# Side-chain substitutions in a minibinder against a bacterial HEPN protein

The target was a bacterial HEPN domain-containing protein.

Target sequence: MDREEYERWLAQAKHTLASAERDAEEGDYDWASFKAQQAGEYALKGLLRGLGQAAHGHSLKRLLSVLEGTGVAIPPELLESAQELDIHYVPARYPDAYPEGSPFEFYNAKRAREALEAARRILTWVEDAWRAL

Starting binder: SEYEFESPEEFLEFMKKYAEEFLEKLKGVEGFTDEDYEEFLKIVKKAKDGDDVILFLKFLLWRKYPGVLDLFDEGDPFDLEIWDKIYEKLNQ

Co-folded model of the target and the binder:
Amino acid sequence: MDREEYERWLAQAKHTLASAERDAEEGDYDWASFKAQQAGEYALKGLLRGLGQAAHGHSLKRLLSVLEGTGVAIPPELLESAQELDIHYVPARYPDAYPEGSPFEFYNAKRAREALEAARRILTWVEDAWRAL
Amino acid sequence: SEYEFESPEEFLEFMKKYAEEFLEKLKGVEGFTDEDYEEFLKIVKKAKDGDDVILFLKFLLWRKYPGVLDLFDEGDPFDLEIWDKIYEKLNQ
């Protein structure tokens, strides 16, 4: 197990989540949501790299699938959090990818809060999973 | 290239200058408008620390040039060496 890689990526995940929380407090909801997805991505990549696994892509669902392949049990509620966050990876220059039109009309305080909660859930789960190894 | 900083404030100042230069270079890249430049420069100036600037640059690429995001697939986005490669790719 590579503790240094895990710790480096997890520290970055925590820093990114803190930055996302500040953005949401300042009303920057699209930024907060993007950073929440990035925090979840960094946390899951940290766990994978800590296990000595390659960590590819930006989809949290895919990263969880790779983790499941290593023998780690993935709770259904974590899959829901990953799916929620994966929407924030869609490039903003494709406005028809959002249900409510432009990215600015899609992002609001509620959606940013949901993204932050999903990211916190993933970070907490990653820490618990690492501790159990 | 490796960078060493004596303080978080020095890192922030360095990253702001780096990002401003990056935005200036984007003026010659297809699809980057004067409105984009003004919007993104305003956001860089609001950054709270150097890592926040890095996250902003990644957000810009996600919005405007998502094809280069794959360079972060296995790399550390907070390693400036990746950003040198992005400059090269966008200028070709």

All structures and binding effects were computed, not measured.

## 1. Arg63His and Glu74Met

Binder Arg63, on helix 3, only grazed target Asp30, Ala92, Arg93 and Phe104, while binder loop residue Glu74 had no consistent partner. Computed binding went down sharply when both were replaced. The variant could not be placed reliably on the target, leaving the cause unclear.

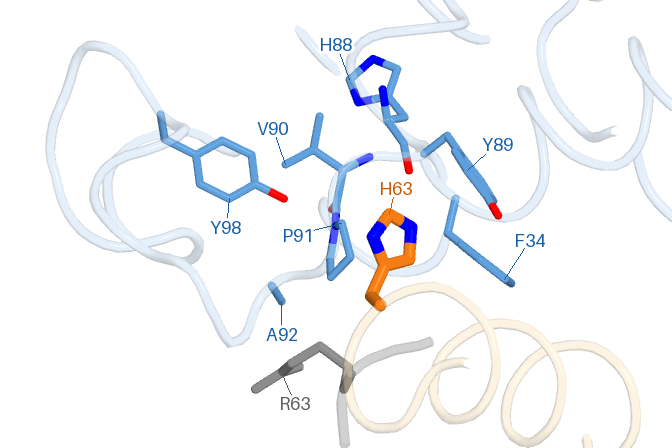
Arg63His overlaid on the earlier pose, old side chain gray and new orange, with target residues including Phe34, Tyr89 and Pro91 in blue. Dashes in these pictures mark polar contacts in a single prediction; the discussion ignores those that don't recur across predictions.

## 2. Arg63Tyr

The same lightly engaged arginine was changed alone to tyrosine. Predicted binding was weaker, with no dependable bound arrangement. The arginine's sparse contacts did not explain the loss.

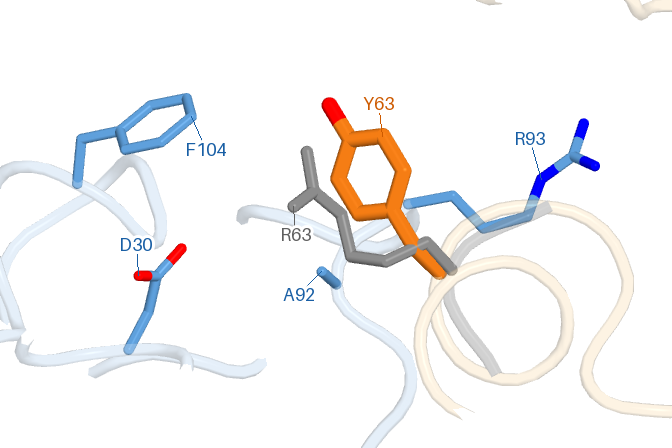
Arg63Tyr overlaid on the earlier pose near target Asp30, Ala92, Arg93 and Phe104.

## 3. Leu55Phe, Phe59Ile and Asp73Pro

Binder Leu55 lay against target Thr16 and Lys35, and Phe59 against target Trp31 and Phe34. Binder loop residue Asp73 touched target His56 and hydrogen-bonded to the Gly57 backbone. Together, the substitutions were predicted to destabilize the complex. The binding geometry was uncertain; altered packing or proline's inability to keep that hydrogen bond could have contributed.

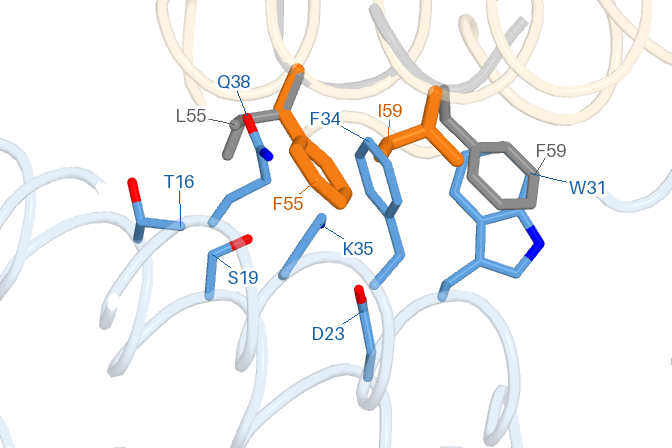
Leu55Phe and Phe59Ile overlaid on the earlier pose near target Thr16, Trp31, Phe34 and Lys35.

## 4. Asp51Asn, Phe59Tyr and Pro77Glu

On binder helix 3, Asp51 brushed target Gln12 and His15, and Phe59 met target Trp31 and Phe34. Binder loop residue Pro77 rested on target Tyr42. Computed binding went up, and this variant became the working design.

Asn51 settled against target His15, Tyr59 kept the aromatic contacts, and Glu77 added a hydrogen bond to target Tyr42. A carboxylate suits a tyrosine hydroxyl, but this variant alone could not apportion the credit.

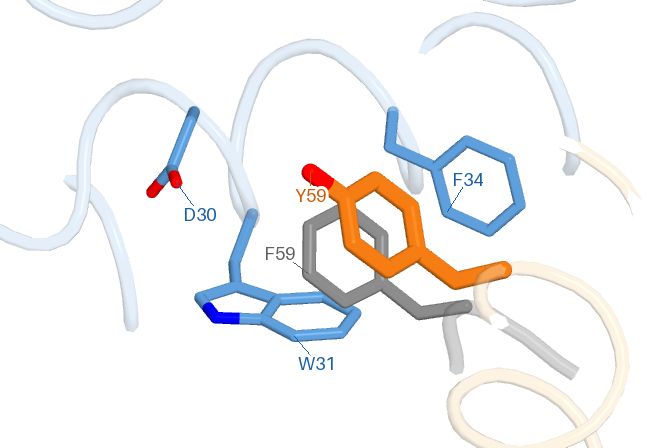
Phe59Tyr beside target Asp30, Trp31 and Phe34.

## 5. Lys58Arg and Tyr59Arg

Binder Lys58 hydrogen-bonded to target Gln38, while neighboring Tyr59 covered target Trp31 and Phe34. With two arginines, predicted binding was much weaker.

Arg58 and Arg59 formed salt bridges to target Glu41 and Asp30, respectively. However, Arg58 also approached positively charged target Lys45, and binder Trp62 lost its hydrogen bond to the target Tyr89 backbone. Those costs may have outweighed the new ion pairs.

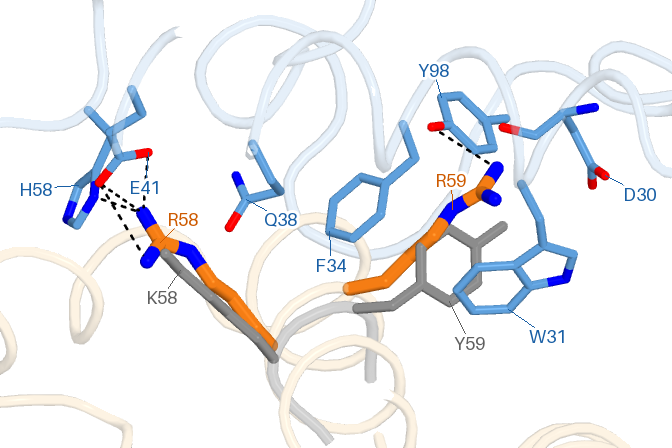
Lys58Arg and Tyr59Arg among target Asp30, Trp31, Gln38 and Glu41.

## 6. Glu77Pro

Binder Glu77, hydrogen-bonded to target Tyr42, reverted to proline. Computed binding went down. Proline leaned on target Trp9 instead and could offer no side-chain hydrogen bond, suggesting that glutamate had contributed to the gain in variant 4.

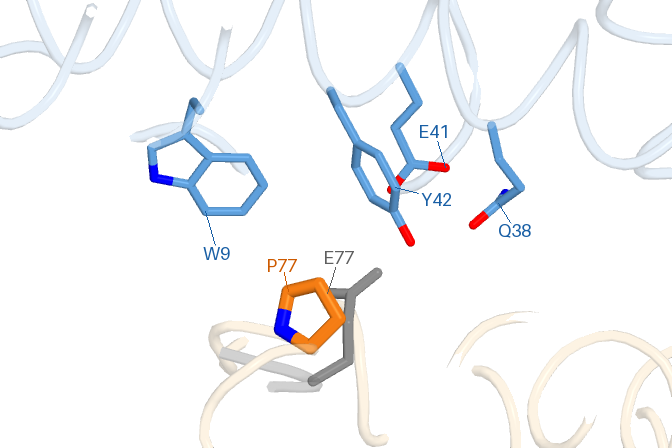
Glu77Pro near target Trp9 and Tyr42.

## 7. Lys58Trp and Glu77Ile

Binder Lys58 and Glu77 hydrogen-bonded to target Gln38 and Tyr42, respectively. Their hydrophobic replacements were predicted to destabilize the complex. Trp58 still bonded to target Gln38 and reached His58, but Ile77 hardly met target Tyr42. Losing that polar contact was a plausible cause, consistent with variant 6.

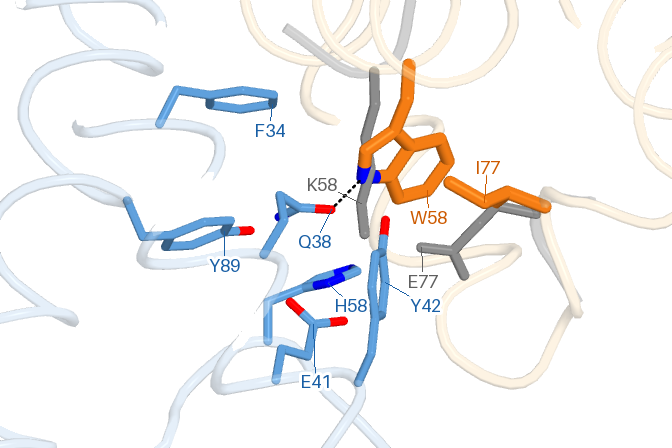
Lys58Trp and Glu77Ile with target Gln38, Tyr42 and His58.

## 8. Asp49Asn and Arg63Glu

Binder loop residue Asp49 hydrogen-bonded to target His15, whereas binder Arg63 now lacked a lasting contact. Neutralizing one charge and reversing the other made predicted binding far weaker. No reliable complex emerged to show why.

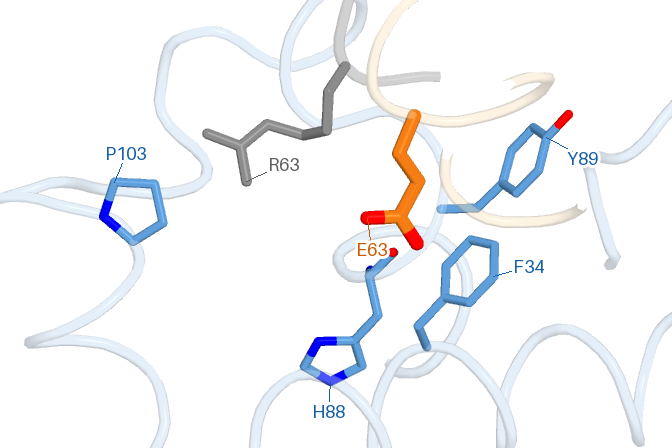
Arg63Glu overlaid on the earlier pose near target Phe34, His88 and Tyr89.

## 9. Arg63Glu and Glu77Arg

Charges were reversed at the binder's unengaged Arg63 and at Glu77, the partner of target Tyr42. Computed binding dropped steeply, and the binder's placement was again uncertain. Sharing Arg63Glu with variant 8 made that substitution a suspect, although it was never tested alone.

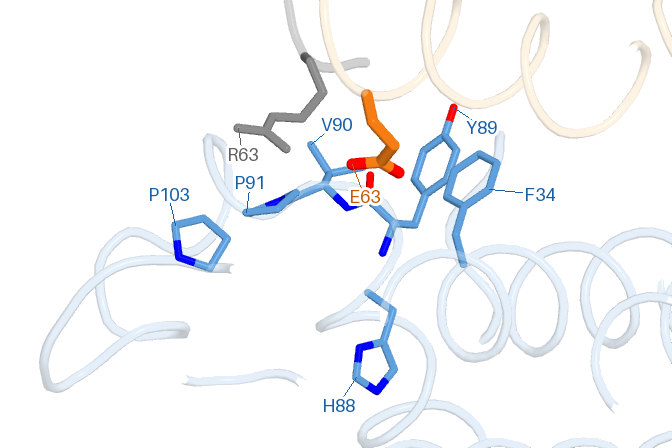
Arg63Glu overlaid on the earlier pose near target Tyr89, Val90 and Pro91.

## 10. Ile43Tyr and Asn51Ser

Binder Ile43, on helix 2, contacted target Trp31, and Asn51 contacted target His15. Predicted binding was essentially unchanged, and neither substitution was kept. Tyr43 still met target Trp31, while Ser51 hydrogen-bonded to target Gln12. Both sites seemed tolerant, unless opposing effects canceled.

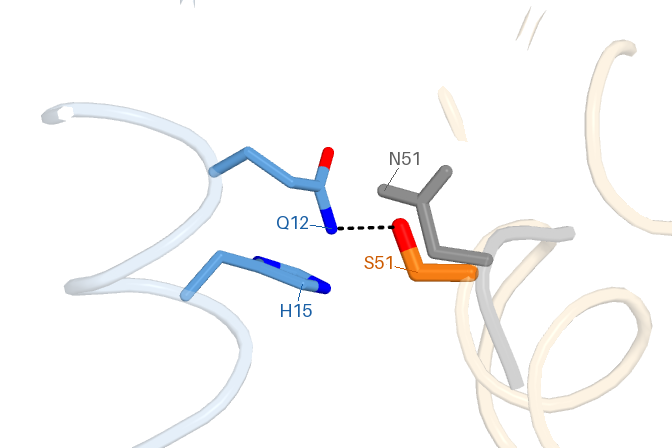
Asn51Ser beside target Gln12 and His15.

## 11. Leu55Phe

Binder Leu55, nestled among target Lys35, Gln38 and Tyr42, was changed alone to phenylalanine. This was predicted to destabilize the complex severely, and no trustworthy binding mode remained. The larger, rigid ring probably fitted poorly in a space suited to leucine.

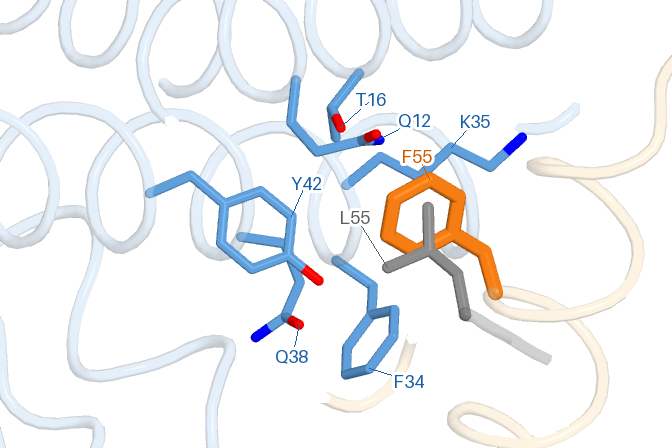
Leu55Phe amid target Lys35, Gln38 and Tyr42.

## 12. Leu69Glu

Binder Leu69, on helix 4, touched target Tyr89 and hydrogen-bonded through its backbone to target His58. Predicted binding was stronger with glutamate, which entered the working design.

Glu69 retained the backbone bond and lay against target His58 and Val90. The binder shifted, bringing its Leu55, Phe56 and Tyr59 against target Thr16, Lys35 and Pro91, respectively. The gain may have come from this repacking, since Glu69 formed no salt bridge.

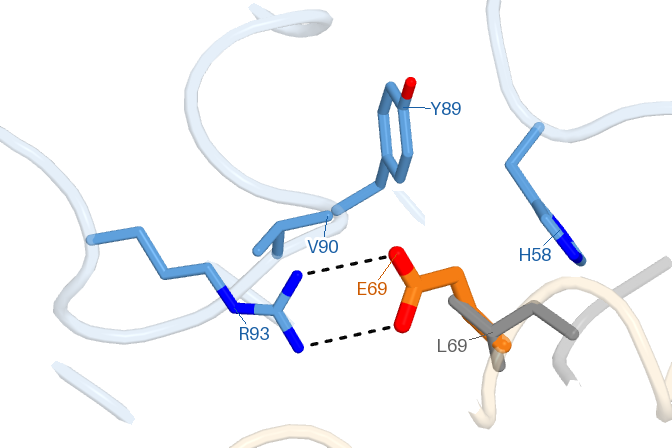
Leu69Glu near target His58, Tyr89 and Val90.

## 13. Asp52Gly

Binder Asp52, on helix 3, made a hydrogen bond to target Ser19 and a salt bridge to target Lys35. With glycine, computed binding fell a long way, and the complex was poorly defined. Removing the carboxylate likely cost a polar anchor, and glycine may also have loosened the helix.

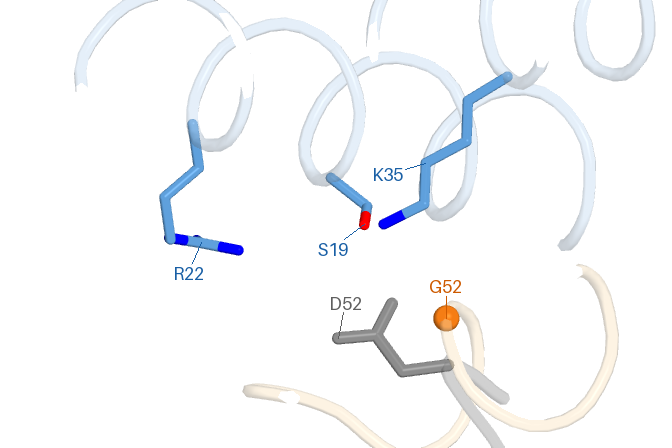
Asp52Gly opposite target Ser19, Arg22 and Lys35.

## 14. Phe78Asp

Binder loop residue Phe78 sat against target Gln12 and Tyr42. Aspartate gave much weaker predicted binding. It found no steady partner, the binder moved, and contacts to target Trp31, Pro91 and Arg93 were lost elsewhere. The ring's nonpolar bulk had probably helped hold the binder's orientation.

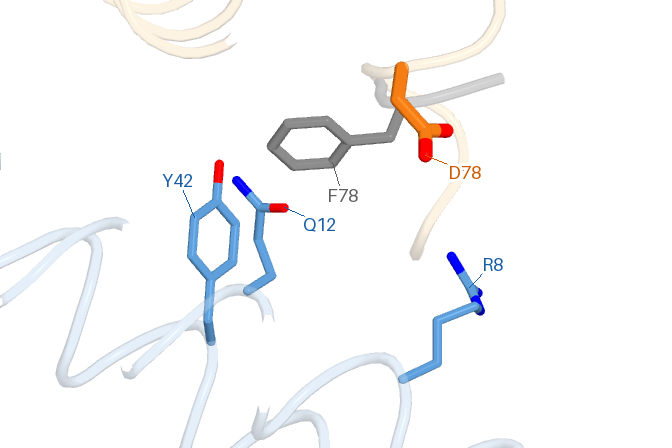
Phe78Asp near target Arg8, Gln12 and Tyr42.

## 15. Arg63Ala

Binder Arg63, now just skimming target Pro91, was shortened to alanine. Computed binding went down. Ala63 did contact that proline, but binder Phe56, Tyr59 and Leu60 lost interactions with target Lys35, Asp30 and Trp31, respectively. Arginine may have helped seat helix 3 indirectly.

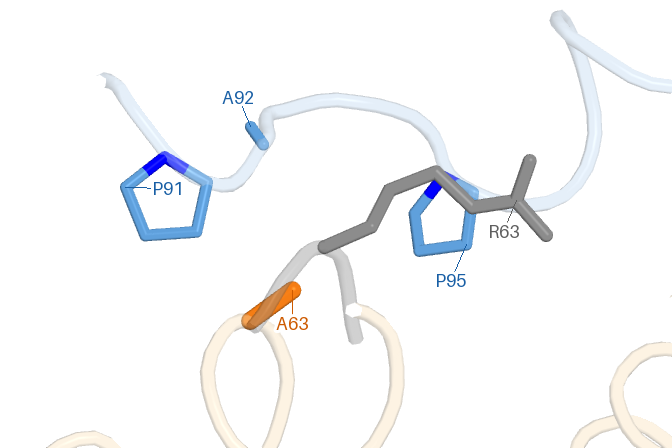
Arg63Ala beside target Pro91, Ala92 and Pro95.

## 16. Asp49Glu, Tyr59Lys and Phe78Leu

Binder Asp49 engaged target His15 and Arg22; Tyr59 hydrogen-bonded to target Asp30 and touched Trp31, Phe34 and Pro91; binder Phe78 met target Gln12 and Tyr42. Predicted binding held about level, so the working design stayed.

Glu49 preserved its contacts, Lys59 paired with target Asp30 while lying along both aromatic residues, and Leu78 additionally reached target Arg8 and Trp9. Each replacement apparently did much of its predecessor's job.

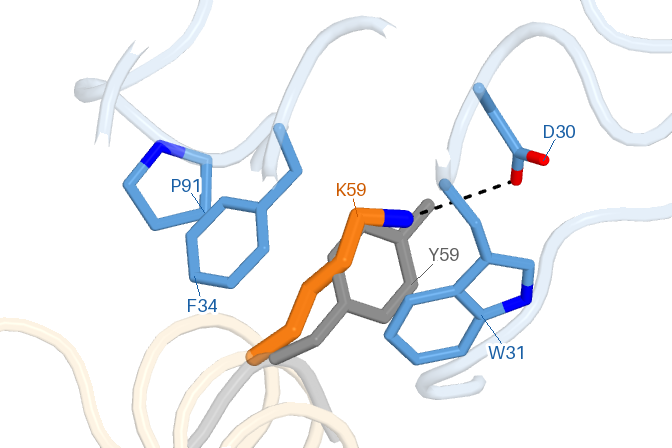
Tyr59Lys with target Asp30, Trp31, Phe34 and Pro91.

## 17. Glu69Tyr and Glu74Tyr

Binder Glu69 contacted target His58 and Val90, while binder Glu74 had no persistent partner. The two tyrosines were predicted to stabilize the complex and were carried forward.

As the binder repositioned, Tyr69 kept the backbone bond, added side-chain hydrogen bonds to target Gln38 and His58, and pressed against target His58 and Tyr89. Binder Tyr74 also met that histidine. Surrounding it with aromatic rings plausibly helped, though the substitutions were not tested separately.

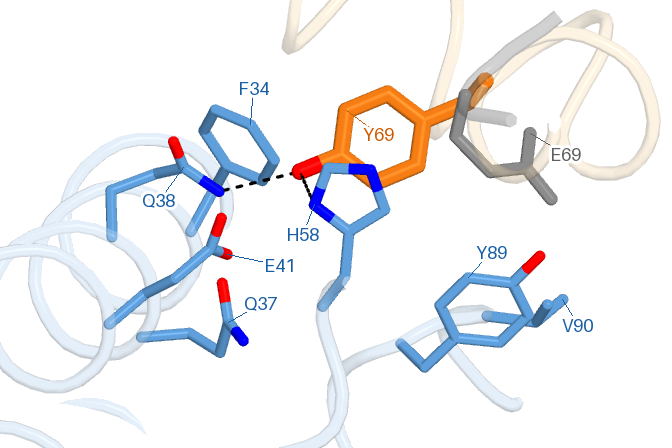
Glu69Tyr among target Gln38, His58 and Tyr89.

## 18. Glu88Lys

Binder Glu88, on helix 5, had no regular contact with the target. Predicted binding was weaker with lysine, which was equally unengaged. Binder Asp76 lost its salt bridge to target Arg8 and its contact with target Trp9, but how the distant substitution acted was unclear.

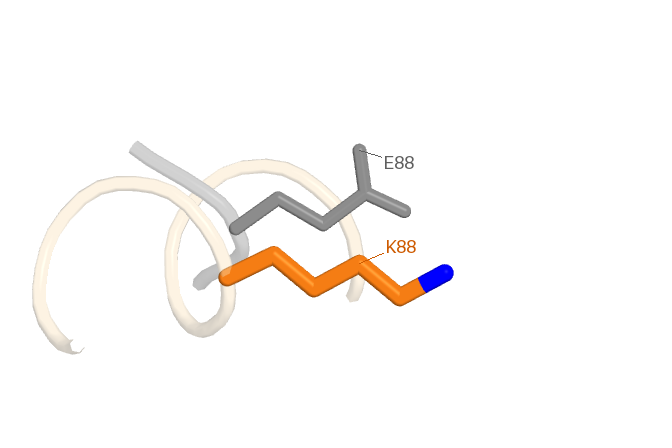
Glu88Lys, with no target residue close enough to draw.

## The final design and what the target wants

Variant 17 was the best overall, with far stronger predicted binding than the start. It carried Asp51Asn, Phe59Tyr, Leu69Tyr, Glu74Tyr and Pro77Glu.

Final binder: SEYEFESPEEFLEFMKKYAEEFLEKLKGVEGFTDEDYEEFLKIVKKAKDGNDVILFLKYLLWRKYPGVYDLFDYGDEFDLEIWDKIYEKLNQ

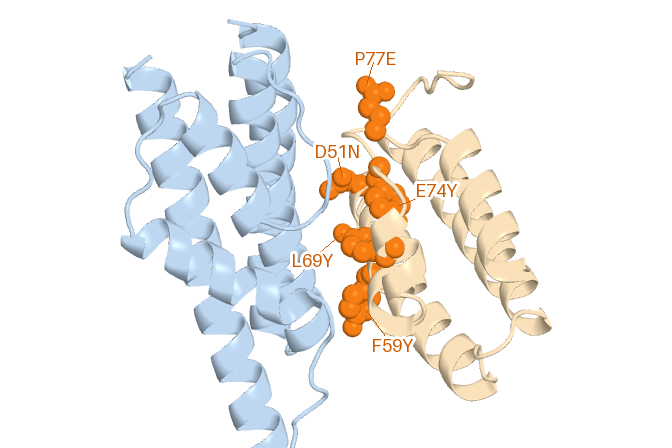
The final complex, target pale blue and binder pale orange, with side chains that differ from the start as orange spheres.

The predictions favored an interface built on binder helix 3: aspartate at 52 for target Ser19 and Lys35, leucine at 55, and a side chain at 59 able to cover target Trp31 and Phe34 while offering Asp30 a polar tip. Binder Lys58 bonded to target Gln38, and binder Trp62, never varied, spanned target Phe34 and His88 through Pro91.

Beyond that helix, they favored the tyrosine pair at 69 and 74 around target His58, nonpolar bulk at 78, and glutamate at 77, although its bond to target Tyr42 did not persist in the final model.

They disfavored glycine at 52, phenylalanine at 55, aspartate at 78 and paired arginines at 58 and 59. They also favored keeping binder Arg63 and Glu88, a reminder that few visible contacts did not make a position free to change.